# Swaps in an antibody Fv directed at an RteC domain-containing protein

The target is an RteC domain-containing protein from Sphingobacterium.

Target sequence: MKYPLNKIIDKIHHQEEKFLSNSSCLIDAAKQMTFYLQGLLSAVKKYVLNEDLKNDEEEVQFFRTIKPQILGRLIYYNKVYRIDTTYAVTNGKMY

Starting Fv, numbered sequentially along each chain: VH: EVQLVESGGGLVQPGGSLRLSCAASGFTRPPLFMSWVRQAPGKGLEWVSLINIIQGSTYYADSVKGRFTISRDNSKNTLYLQMNSLRAEDTAVYYCAREGPFPYDPNSRVWGQGTLVTVSS VL: DIQMTQSPSSLSASVGDRVTITCQASQDIYTILNWYQQKPGKAPKLLIYDALNLQTGVPSRFSGSGSGTDFTFTISSLQPEDIATYYCQQSLNFPYTFGQGTKVEIK

Computed backbone of the complex, before any changes:
């Protein structure tokens, strides 16, 4: 069942719109997105690597698609908004 | 209706100066970046300069550093490119472009139609 | 600087054909890659952002895939209005860089 992973990009986009709508400051919206993405990365990684739920196709989808999109955003926020993303990058590096 | 309109292009001699303007209208949110991208006749796209709207920092391609200055006037919602010491290789259509605050923003990734700069003796 | 190498430089295909264009980055850019379409005399138009996401209003025959250094852009069934030059662009690091473009023509 790949239902959660197929929706992750849509969830990221929805959350981006939500924080943009609710924030008067772009830096605050970016900080909220950074925090959200750190949690999302951890949760999706735990799901994908769970031995009881492990699915090779979902694992490939995570490492080829989902993880790079999350890490790319975190790197981008660090470079562009100067938001500390060290925790998320460390957690995503080898996991 | 969201729109970027460039102006200020024209014919100029080598060593001359020209100031391009980009007027933005119809946007409900500020961009993250505004940029200038150029295209020489029959050639590909080349990024020229960018300004971070939030932090005010500016960035330039090596080919234009020290000669071009990007700036903005928030009260007029206008982006500028001051081009000094122009060379024949600066001949191009110059596009103004707007980029959103995140990798995804459906209202922010907009380009103008361009303004032609010709540097010729 | 991050070099973007686009392939092929030009191609010719029939209406209805599947068209594939590739783009290779000189270093890991995750998925921070855009695909643009440019018709003669017009400004570039964003088709695909963040490697795989279709911009609003863009027909579903366009798609993108890839991450890291290797990216692919596909037109599933080429239409006459798709005659254009296509560019990939990375926006991870300054200077932002474009591939050299792929000119697509109808046979």
């Amino acid at each position: 069942m790949k239902y959660p992973l197929n929706k992750i990009i849509d969830k990221i986009h929805h959350q981006e719109e939500k924080f943009l709508s609710n924030s008067s400051c772009l830096i605050d919206a970016a900080k909220q997105m950074t925090f959200y993405l750190q949690g999302l990365l951890s949760a999706v990684k735990k799901y994908v690597l769970n031995e009881d739920l492990k699915n090779d196709e979902e694992e490939v989808q995570f490492f080829r698609t989902i993880k790079p999109q999350i890490l790319g955003r975190l790197i981008y926020y660090n470079k562009v908004y100067r938001i500390d993303t060290t925790y998320a990058v460390t957690n995503g590096k080898m996991y | 209706e969201v729109q970027l309109v460039e102006s200020g292009g024209g014919l100029v001699q080598p060593g001359g100066s020209l100031r391009l303007s980009c007027a933005a209208s119809g946007f409900t949110r500020p961009p993250l970046f505004m940029s200038w991208v150029r295209q020489a006749p029959g050639k590909g796209l080349e990024w020229v300069s960018l300004i971070n709207i939030i932090q005010g920092s500016t960035y330039y391609a090596d080919s234009v550093k020290g000669r071009f200055t990007i700036s903005r006037d928030n009260s007029k919602n206008t982006l500028y490119l001051q081009m000094n010491s122009l060379r024949a290789e600066d001949t191009a259509v110059y596009y103004c472009a707007r980029e959103g605050p995140f990798p995804y923003d459906p209202n922010s990734r907009v380009w103008g139609q361009g303004t032609l700069v010709t540097v010729s003796s | 600087d991050i070099q973007m190498t686009q392939s092929p430089s030009s191609l010719s295909a029939s209406v209805g054909d599947r068209v594939t264009i590739t783009c290779q980055a000189s270093q890991d850019i995750y998925t921070i890659l855009n695909w643009y379409q440019q018709k003669p005399g017009k400004a570039p138009k964003l088709l695909i952002y963040d490697a795989l996401n279709l911009q609003t209003g863009v027909p579903s025959r366009f798609s993108g895939s890839g991450s890291g250094t290797d990216f692919t852009f596909t037109i599933s069934s080429l239409q006459p209005e798709d005659i254009a030059t296509y560019y990939c662009q990375q926006s991870l690091n300054f200077p932002y860089t474009f591939g050299q473009g792929t000119k697509v023509e109808i046979k």

All structures and binding effects described here are computed predictions, and none is an experimental measurement.

## 1. Light Leu52 to Gly

In the starting design, the initial running best, light Leu52 of CDR-L2 rests against target Thr65 and Gln69. With Gly in its place, the variant ranks worse. Gly holds no lasting contact with the target, and although new contacts form elsewhere, the heavy CDR-H3 loop leaves target Tyr77. The likely cost is the surface that the leucine side chain covered.

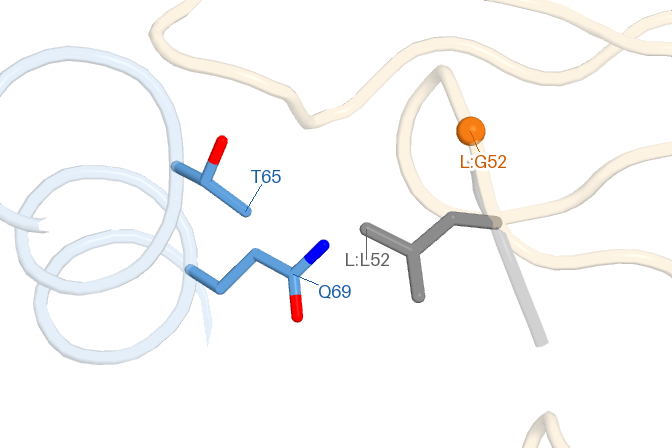
Light Leu52 to Gly beside target Thr65 and Gln69, with the old side chain in gray, the new one in orange and target residues in blue. These views use one predicted model apiece and draw its polar contacts as dashes; a bond that most other predictions lack is treated as absent in the text.

## 2. Heavy Phe102 to Leu

Heavy Phe102, in CDR-H3, lies against target Tyr77. The swap to Leu is predicted to be tolerated, without improving on the running best. The pose shifts, and Leu meets target Glu16, Leu20 and Ser21 instead. One area of packing seems to substitute for another, so the aromatic ring appears dispensable.

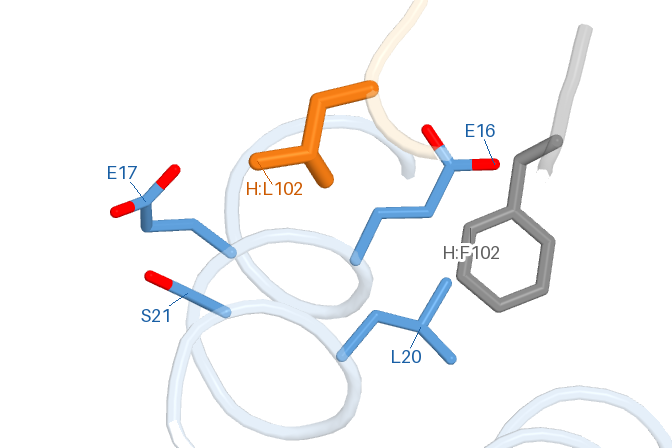
Heavy Phe102 to Leu near target Glu16, Glu17, Leu20 and Ser21, with the old binder laid onto the new pose.

## 3. Heavy Ile54 to Ala; light Thr31 to Phe, Leu92 to Pro and Asn93 to Phe

Heavy Ile54 (CDR-H2) contacts target Leu26, Ile27 and Tyr81, and light Thr31 (CDR-L1) contacts target Pro68 and Gln69. In CDR-L3, light Leu92 grazes target Ile75 and Lys79, while light Asn93 hydrogen-bonds to that lysine. Swapped together, they give a variant that ranks far worse and cannot be placed reliably on the target. Lost packing, added bulk or a proline-constrained backbone could each contribute, but their effects cannot be separated.

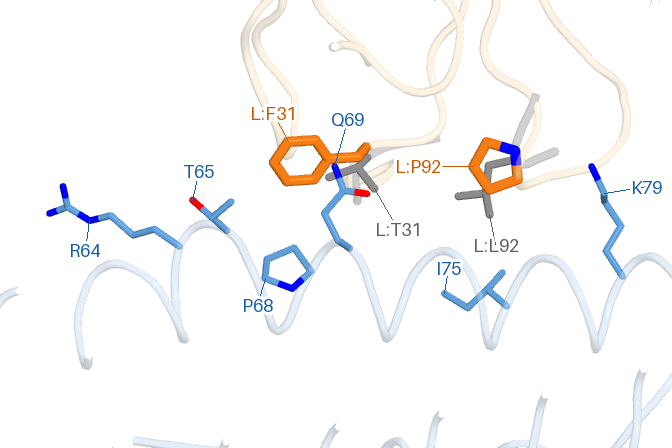
Light Thr31 to Phe and Leu92 to Pro, with target Arg64, Thr65, Pro68, Gln69, Ile75 and Lys79.

## 4. Light Leu52 to Met

Light Leu52, which covers target Thr65 and Gln69, now becomes Met. Predicted affinity is about the same, and the running best stands. Met reaches the same target residues. Taken with the Gly variant, this suggests that the position needs a sizeable nonpolar side chain, whose exact shape matters less.

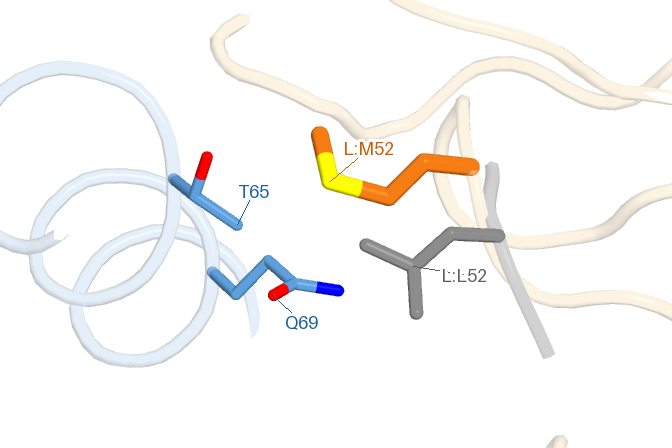
Light Leu52 to Met beside target Thr65 and Gln69.

## 5. Heavy Ile54 to Val

Heavy Ile54 sits among target Leu26, Ile27 and Tyr81. Shortening it to Val leaves the ranking essentially unchanged. Val only brushes target Ile27, and heavy Leu32 loses touch with target Val80. The full reach of isoleucine into this hydrophobic patch therefore seems to contribute little.

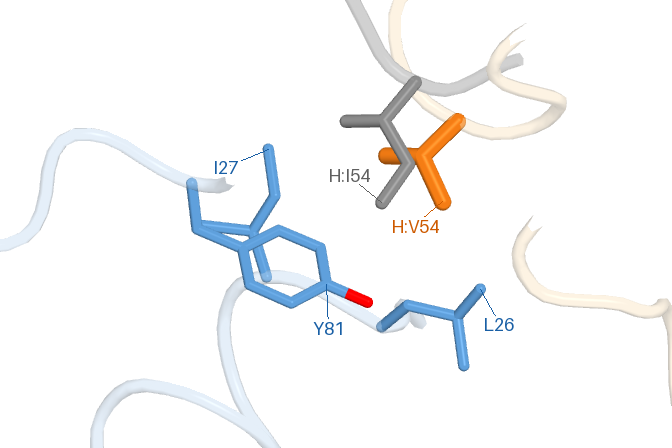
Heavy Ile54 to Val near target Leu26, Ile27 and Tyr81.

## 6. Heavy Arg29, Pro101 and Pro103 to Tyr; light Asn93 to Gln

Heavy Arg29 (CDR-H1) leans on target Leu20. In CDR-H3, heavy Pro101 skims target Tyr76 and heavy Pro103 meets target Tyr77, while light Asn93 hydrogen-bonds to target Lys79. The combined swaps are predicted to weaken binding. The tyrosines all find partners on the target: Leu20 and Leu26 for heavy Tyr29, Leu26 and Val80 for heavy Tyr101, and Arg73 and Tyr76 for heavy Tyr103. Light Gln93, however, has no stable partner. The lost hydrogen bond or a loop loosened by removing prolines may outweigh the added packing, though no single swap can be blamed.

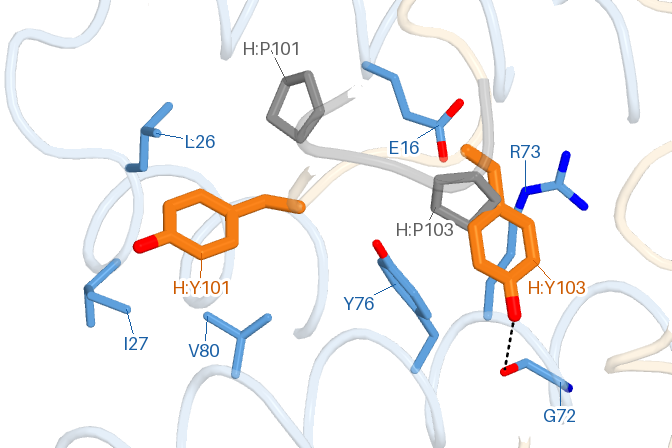
Heavy Pro101 and Pro103 to Tyr, with target Leu26, Arg73, Tyr76, Val80 and their neighbours.

## 7. Light Leu92 to Asp

Light Leu92 makes only glancing contact with target Ile75 and Lys79. Replacing it with Asp is predicted to be severely damaging, and no dependable pose emerges. A carboxylate might seem a natural partner for the lysine, but it would also lie beside the isoleucine, where shedding its water is probably costly. A residue with little contact can evidently still be sensitive to chemistry.

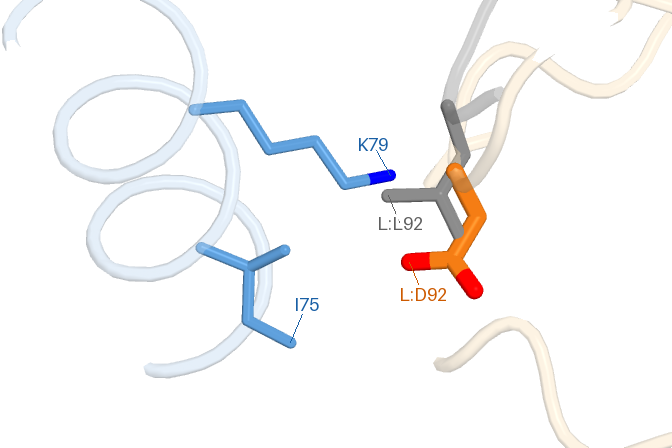
Light Leu92 to Asp, with target Ile75 and Lys79.

## 8. Light Tyr30 to Phe

The ring of light Tyr30, in CDR-L1, lies along target Leu71, Gly72 and Ile75. The Phe variant ranks level with the running best. It keeps these partners and adds target Pro68, which suggests that the ring does the work on this nonpolar helix face and the hydroxyl is optional.

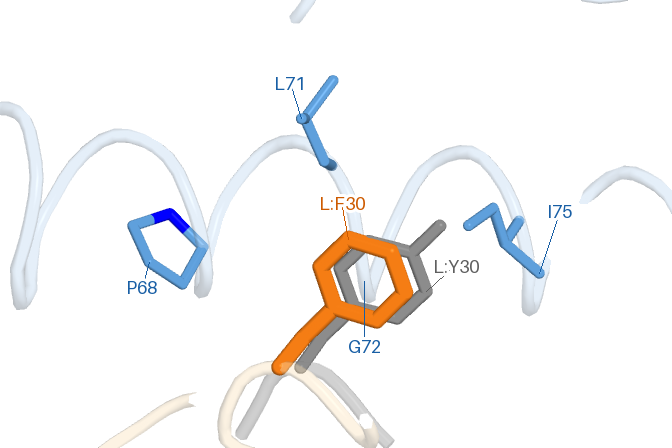
Light Tyr30 to Phe against target Pro68, Leu71, Gly72 and Ile75.

## 9. Heavy Pro30 to Val

Heavy Pro30, in CDR-H1, is at the edge of contact with target Leu26. Val is predicted to bind about equally well and is not retained. It touches the leucine just as lightly, so either small nonpolar residue seems adequate here.

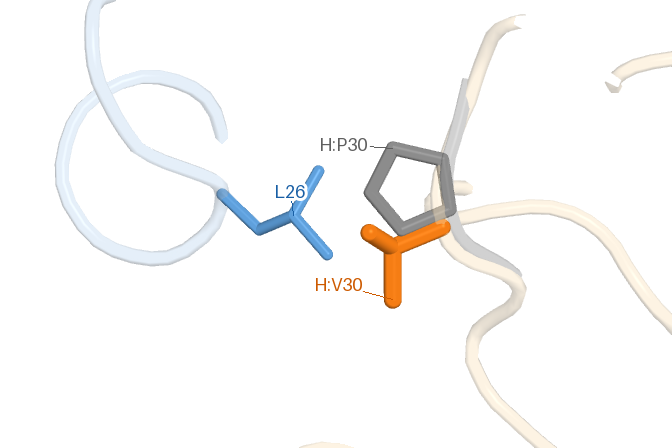
Heavy Pro30 to Val near target Leu26.

## 10. Heavy Arg29 to Phe

Heavy Arg29 lays its side chain against target Leu20. When it becomes Phe, predicted affinity is lower. The ring scarcely reaches the leucine, and heavy Leu32, Ile54 and Pro103 lose packing against target Tyr81, Ile27 and Tyr77, respectively. A flexible side chain may fit here better than a rigid ring, an inference consistent with the earlier variant containing heavy Tyr29.

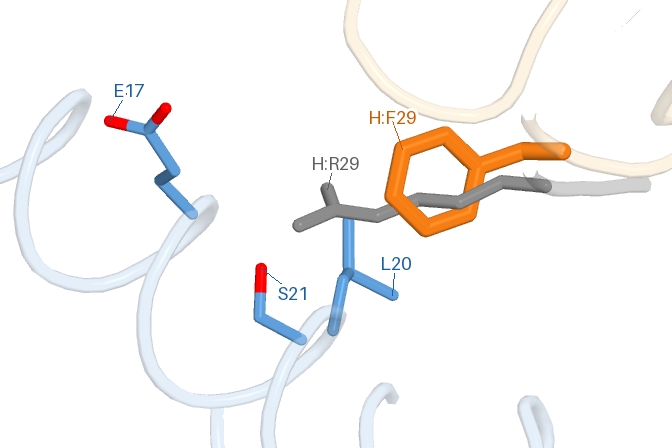
Heavy Arg29 to Phe near target Glu17, Leu20 and Ser21.

## 11. Heavy Phe33 to Leu

Heavy Phe33, in CDR-H1, presses against target Val80. The Leu variant ranks better and becomes the running best. Leu keeps the contact with the valine, and heavy Gln55 gains a hydrogen bond to target Arg82, while light Asp50 no longer packs against target Gln69. The smaller side chain may let the neighbouring CDR-H2 settle more favourably while still covering the valine.

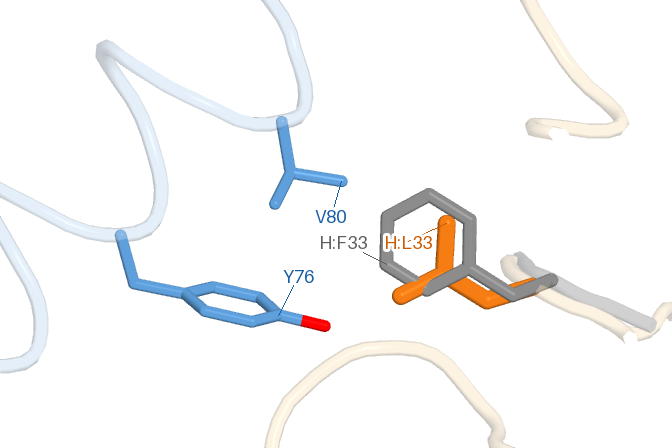
Heavy Phe33 to Leu beside target Tyr76 and Val80.

## 12. Light Thr31 to Phe

Light Thr31 sits against target Pro68 and Gln69. On the new running best, swapping it alone for Phe is predicted to weaken binding. The ring extends the contact to target Arg64 and Thr65, but light Leu52 loses target Gln69 and light Asn93 loses its hydrogen bond to target Lys79. The bulk probably disturbs the seating of the light chain.

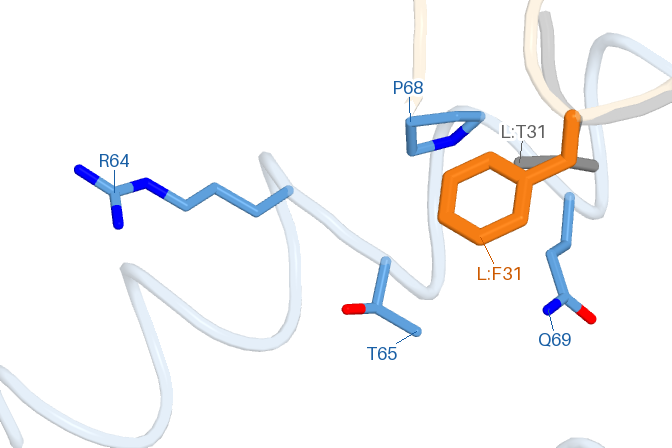
Light Thr31 to Phe against target Arg64, Thr65, Pro68 and Gln69.

## 13. Heavy Ser57 to Gly; light Ile32 to Val, Leu92 to Val and Tyr96 to Phe

Heavy Ser57 (CDR-H2) grazes target Arg82, and light Ile32 (CDR-L1) covers target Gly72. Light Leu92 by now packs against target Ile75 and Lys79, while light Tyr96 (CDR-L3) skims target Tyr76 and Val80. With every one of these side chains trimmed, the variant is predicted to bind worse. Light Val32 still covers the glycine, but light Val92 no longer reaches the lysine, light Phe96 leaves the valine, and heavy Gln55 loses its hydrogen bond to the arginine. Small losses may accumulate, with no one swap identifiable as the cause.

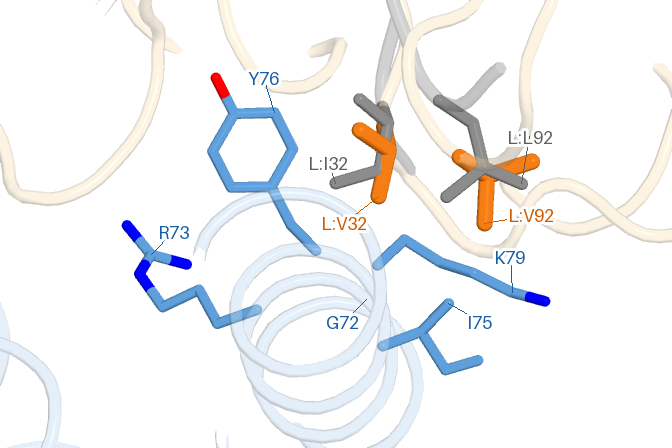
Light Leu92 to Val and Ile32 to Val, with target Gly72, Arg73, Ile75, Tyr76 and Lys79.

## 14. Heavy Tyr104 to Arg

Heavy Tyr104, in CDR-H3, lies across target His13, Glu16 and Glu17. The swap to Arg is predicted to strengthen binding and joins heavy Leu33 in the running best. Arg stays against the histidine and forms salt bridges with target Asp10 and Glu17. Charge complementarity is the likely reason, since a long cationic side chain can pair with acidic groups that the tyrosine could not neutralize.

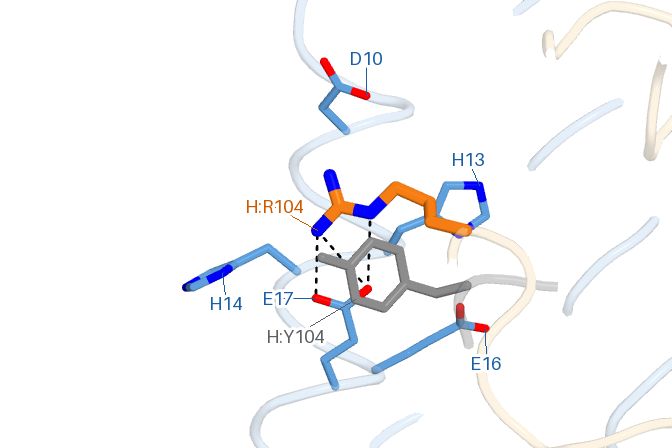
Heavy Tyr104 to Arg among target Asp10, His13, His14, Glu16 and Glu17.

## 15. Heavy Gln55 to Leu and Ser57 to Glu; light Thr31 to Ala and Tyr49 to His

Heavy Gln55 hydrogen-bonds to target Arg82 and the backbone of target Tyr81, and heavy Ser57 just reaches the arginine. Light Thr31 touches target Pro68 and hydrogen-bonds to target Gln69, while light Tyr49, a framework residue, packs against and hydrogen-bonds to target His13. Predicted affinity is higher with the swaps combined, and all are carried forward.

Heavy Leu55 lies against target Val80 and Arg82, and heavy Glu57 forms a salt bridge with that arginine. Light Ala31 keeps the packing of the threonine. Light His49 has no persistent contact, but light Asn53 now hydrogen-bonds to target His13. Heavy Arg104 gives up target Asp10. The new packing and charge pair offer a plausible explanation, although no swap is tested alone.

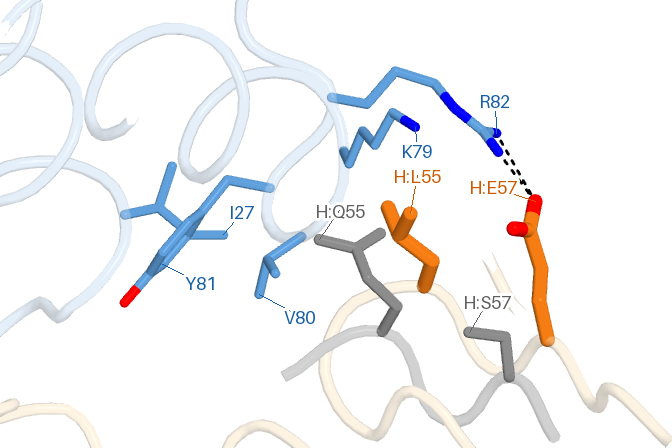
Heavy Gln55 to Leu and Ser57 to Glu near target Ile27, Lys79, Val80, Tyr81 and Arg82.

## 16. Light Ala51 to Tyr

Light Ala51, in CDR-L2, is only marginally in contact with target Gln69. The Tyr variant ranks worse. Tyr hydrogen-bonds to the backbone of target Arg64, but light Ser67 loses its own bond to that backbone and its contact with target Pro68, and light Tyr30 leaves target Leu71. The large ring appears to displace existing interactions.

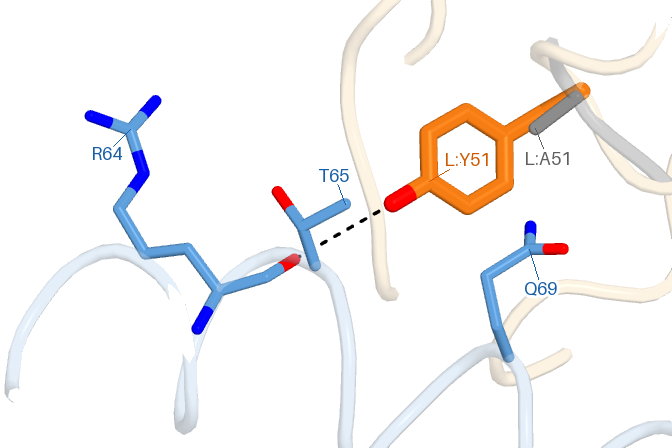
Light Ala51 to Tyr near target Arg64, Thr65 and Gln69.

## 17. Heavy Glu99 to Asp

In the running best, heavy Glu99 of CDR-H3 hydrogen-bonds to target Tyr76. Asp is predicted to be tolerated but brings no gain. The shorter side chain has no consistent partner, and heavy Leu32 also leaves the tyrosine. The hydrogen bond may do little more than repay the cost of desolvating the carboxylate.

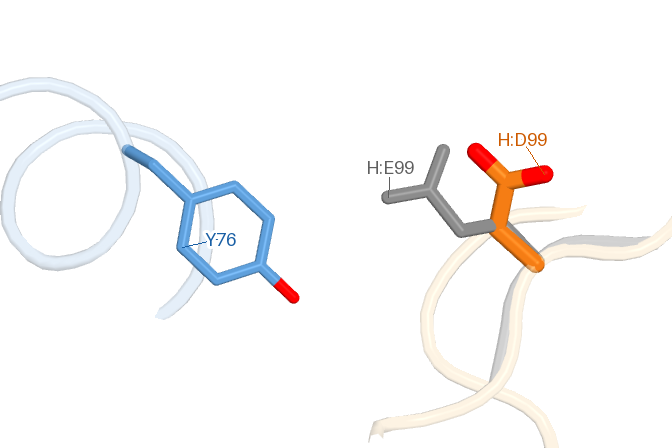
Heavy Glu99 to Asp beside target Tyr76.

## 18. Heavy Asn52 to Val

Heavy Asn52, in CDR-H2, hydrogen-bonds to the backbone of target Val80. With Val here, the ranking hardly moves and the running best is kept. The new side chain packs against that same target residue, so a nonpolar contact seems to compensate for the polar one.

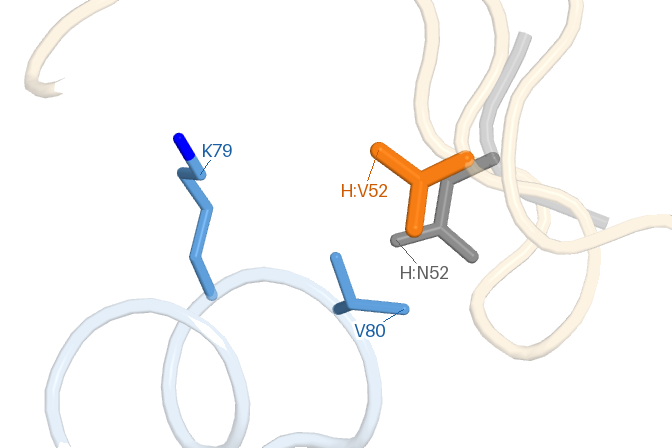
Heavy Asn52 to Val near target Lys79 and Val80.

## The best design and what the target favours

The best design overall is variant 15, which ranks far better than the start and has a confidently predicted interface. It carries heavy Phe33 to Leu, Gln55 to Leu, Ser57 to Glu and Tyr104 to Arg, with light Thr31 to Ala and Tyr49 to His.

Its sequence is: VH: EVQLVESGGGLVQPGGSLRLSCAASGFTRPPLLMSWVRQAPGKGLEWVSLINIILGETYYADSVKGRFTISRDNSKNTLYLQMNSLRAEDTAVYYCAREGPFPRDPNSRVWGQGTLVTVSS VL: DIQMTQSPSSLSASVGDRVTITCQASQDIYAILNWYQQKPGKAPKLLIHDALNLQTGVPSRFSGSGSGTDFTFTISSLQPEDIATYYCQQSLNFPYTFGQGTKVEIK

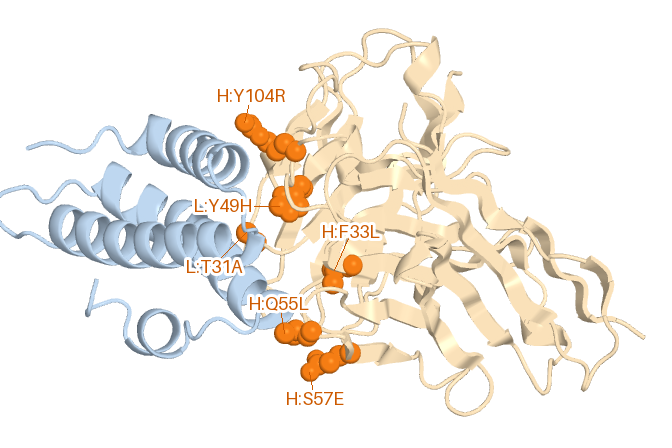
The final complex, with the target in pale blue, the binder in pale orange and side chains that differ from the start as orange spheres.

The predictions favour nonpolar cover of target Val80 and its surroundings by leucines at heavy 32, 33 and 55, with Leu preferred to Phe at heavy 33. On either side they favour complementary charge: Arg at heavy 104 for target Glu17 and, on the evidence of a combined variant only, Glu at heavy 57 for target Arg82.

Along the target surface from Thr65 to Lys79, the favoured light chain has an aromatic ring at 30, a small residue at 31, Leu or Met at 52, and Leu at 92, with light Asn93 hydrogen-bonding to the lysine. Heavy 30, 52, 54, 99 and 102 each accept the modest swap tried.

The predictions argue against Asp at light 92, Gly at light 52, and bulky rings at light 31, light 51 or heavy 29. Those rings each cost contacts elsewhere, so the modelled interface favours side chains that match the local chemistry without crowding their neighbours.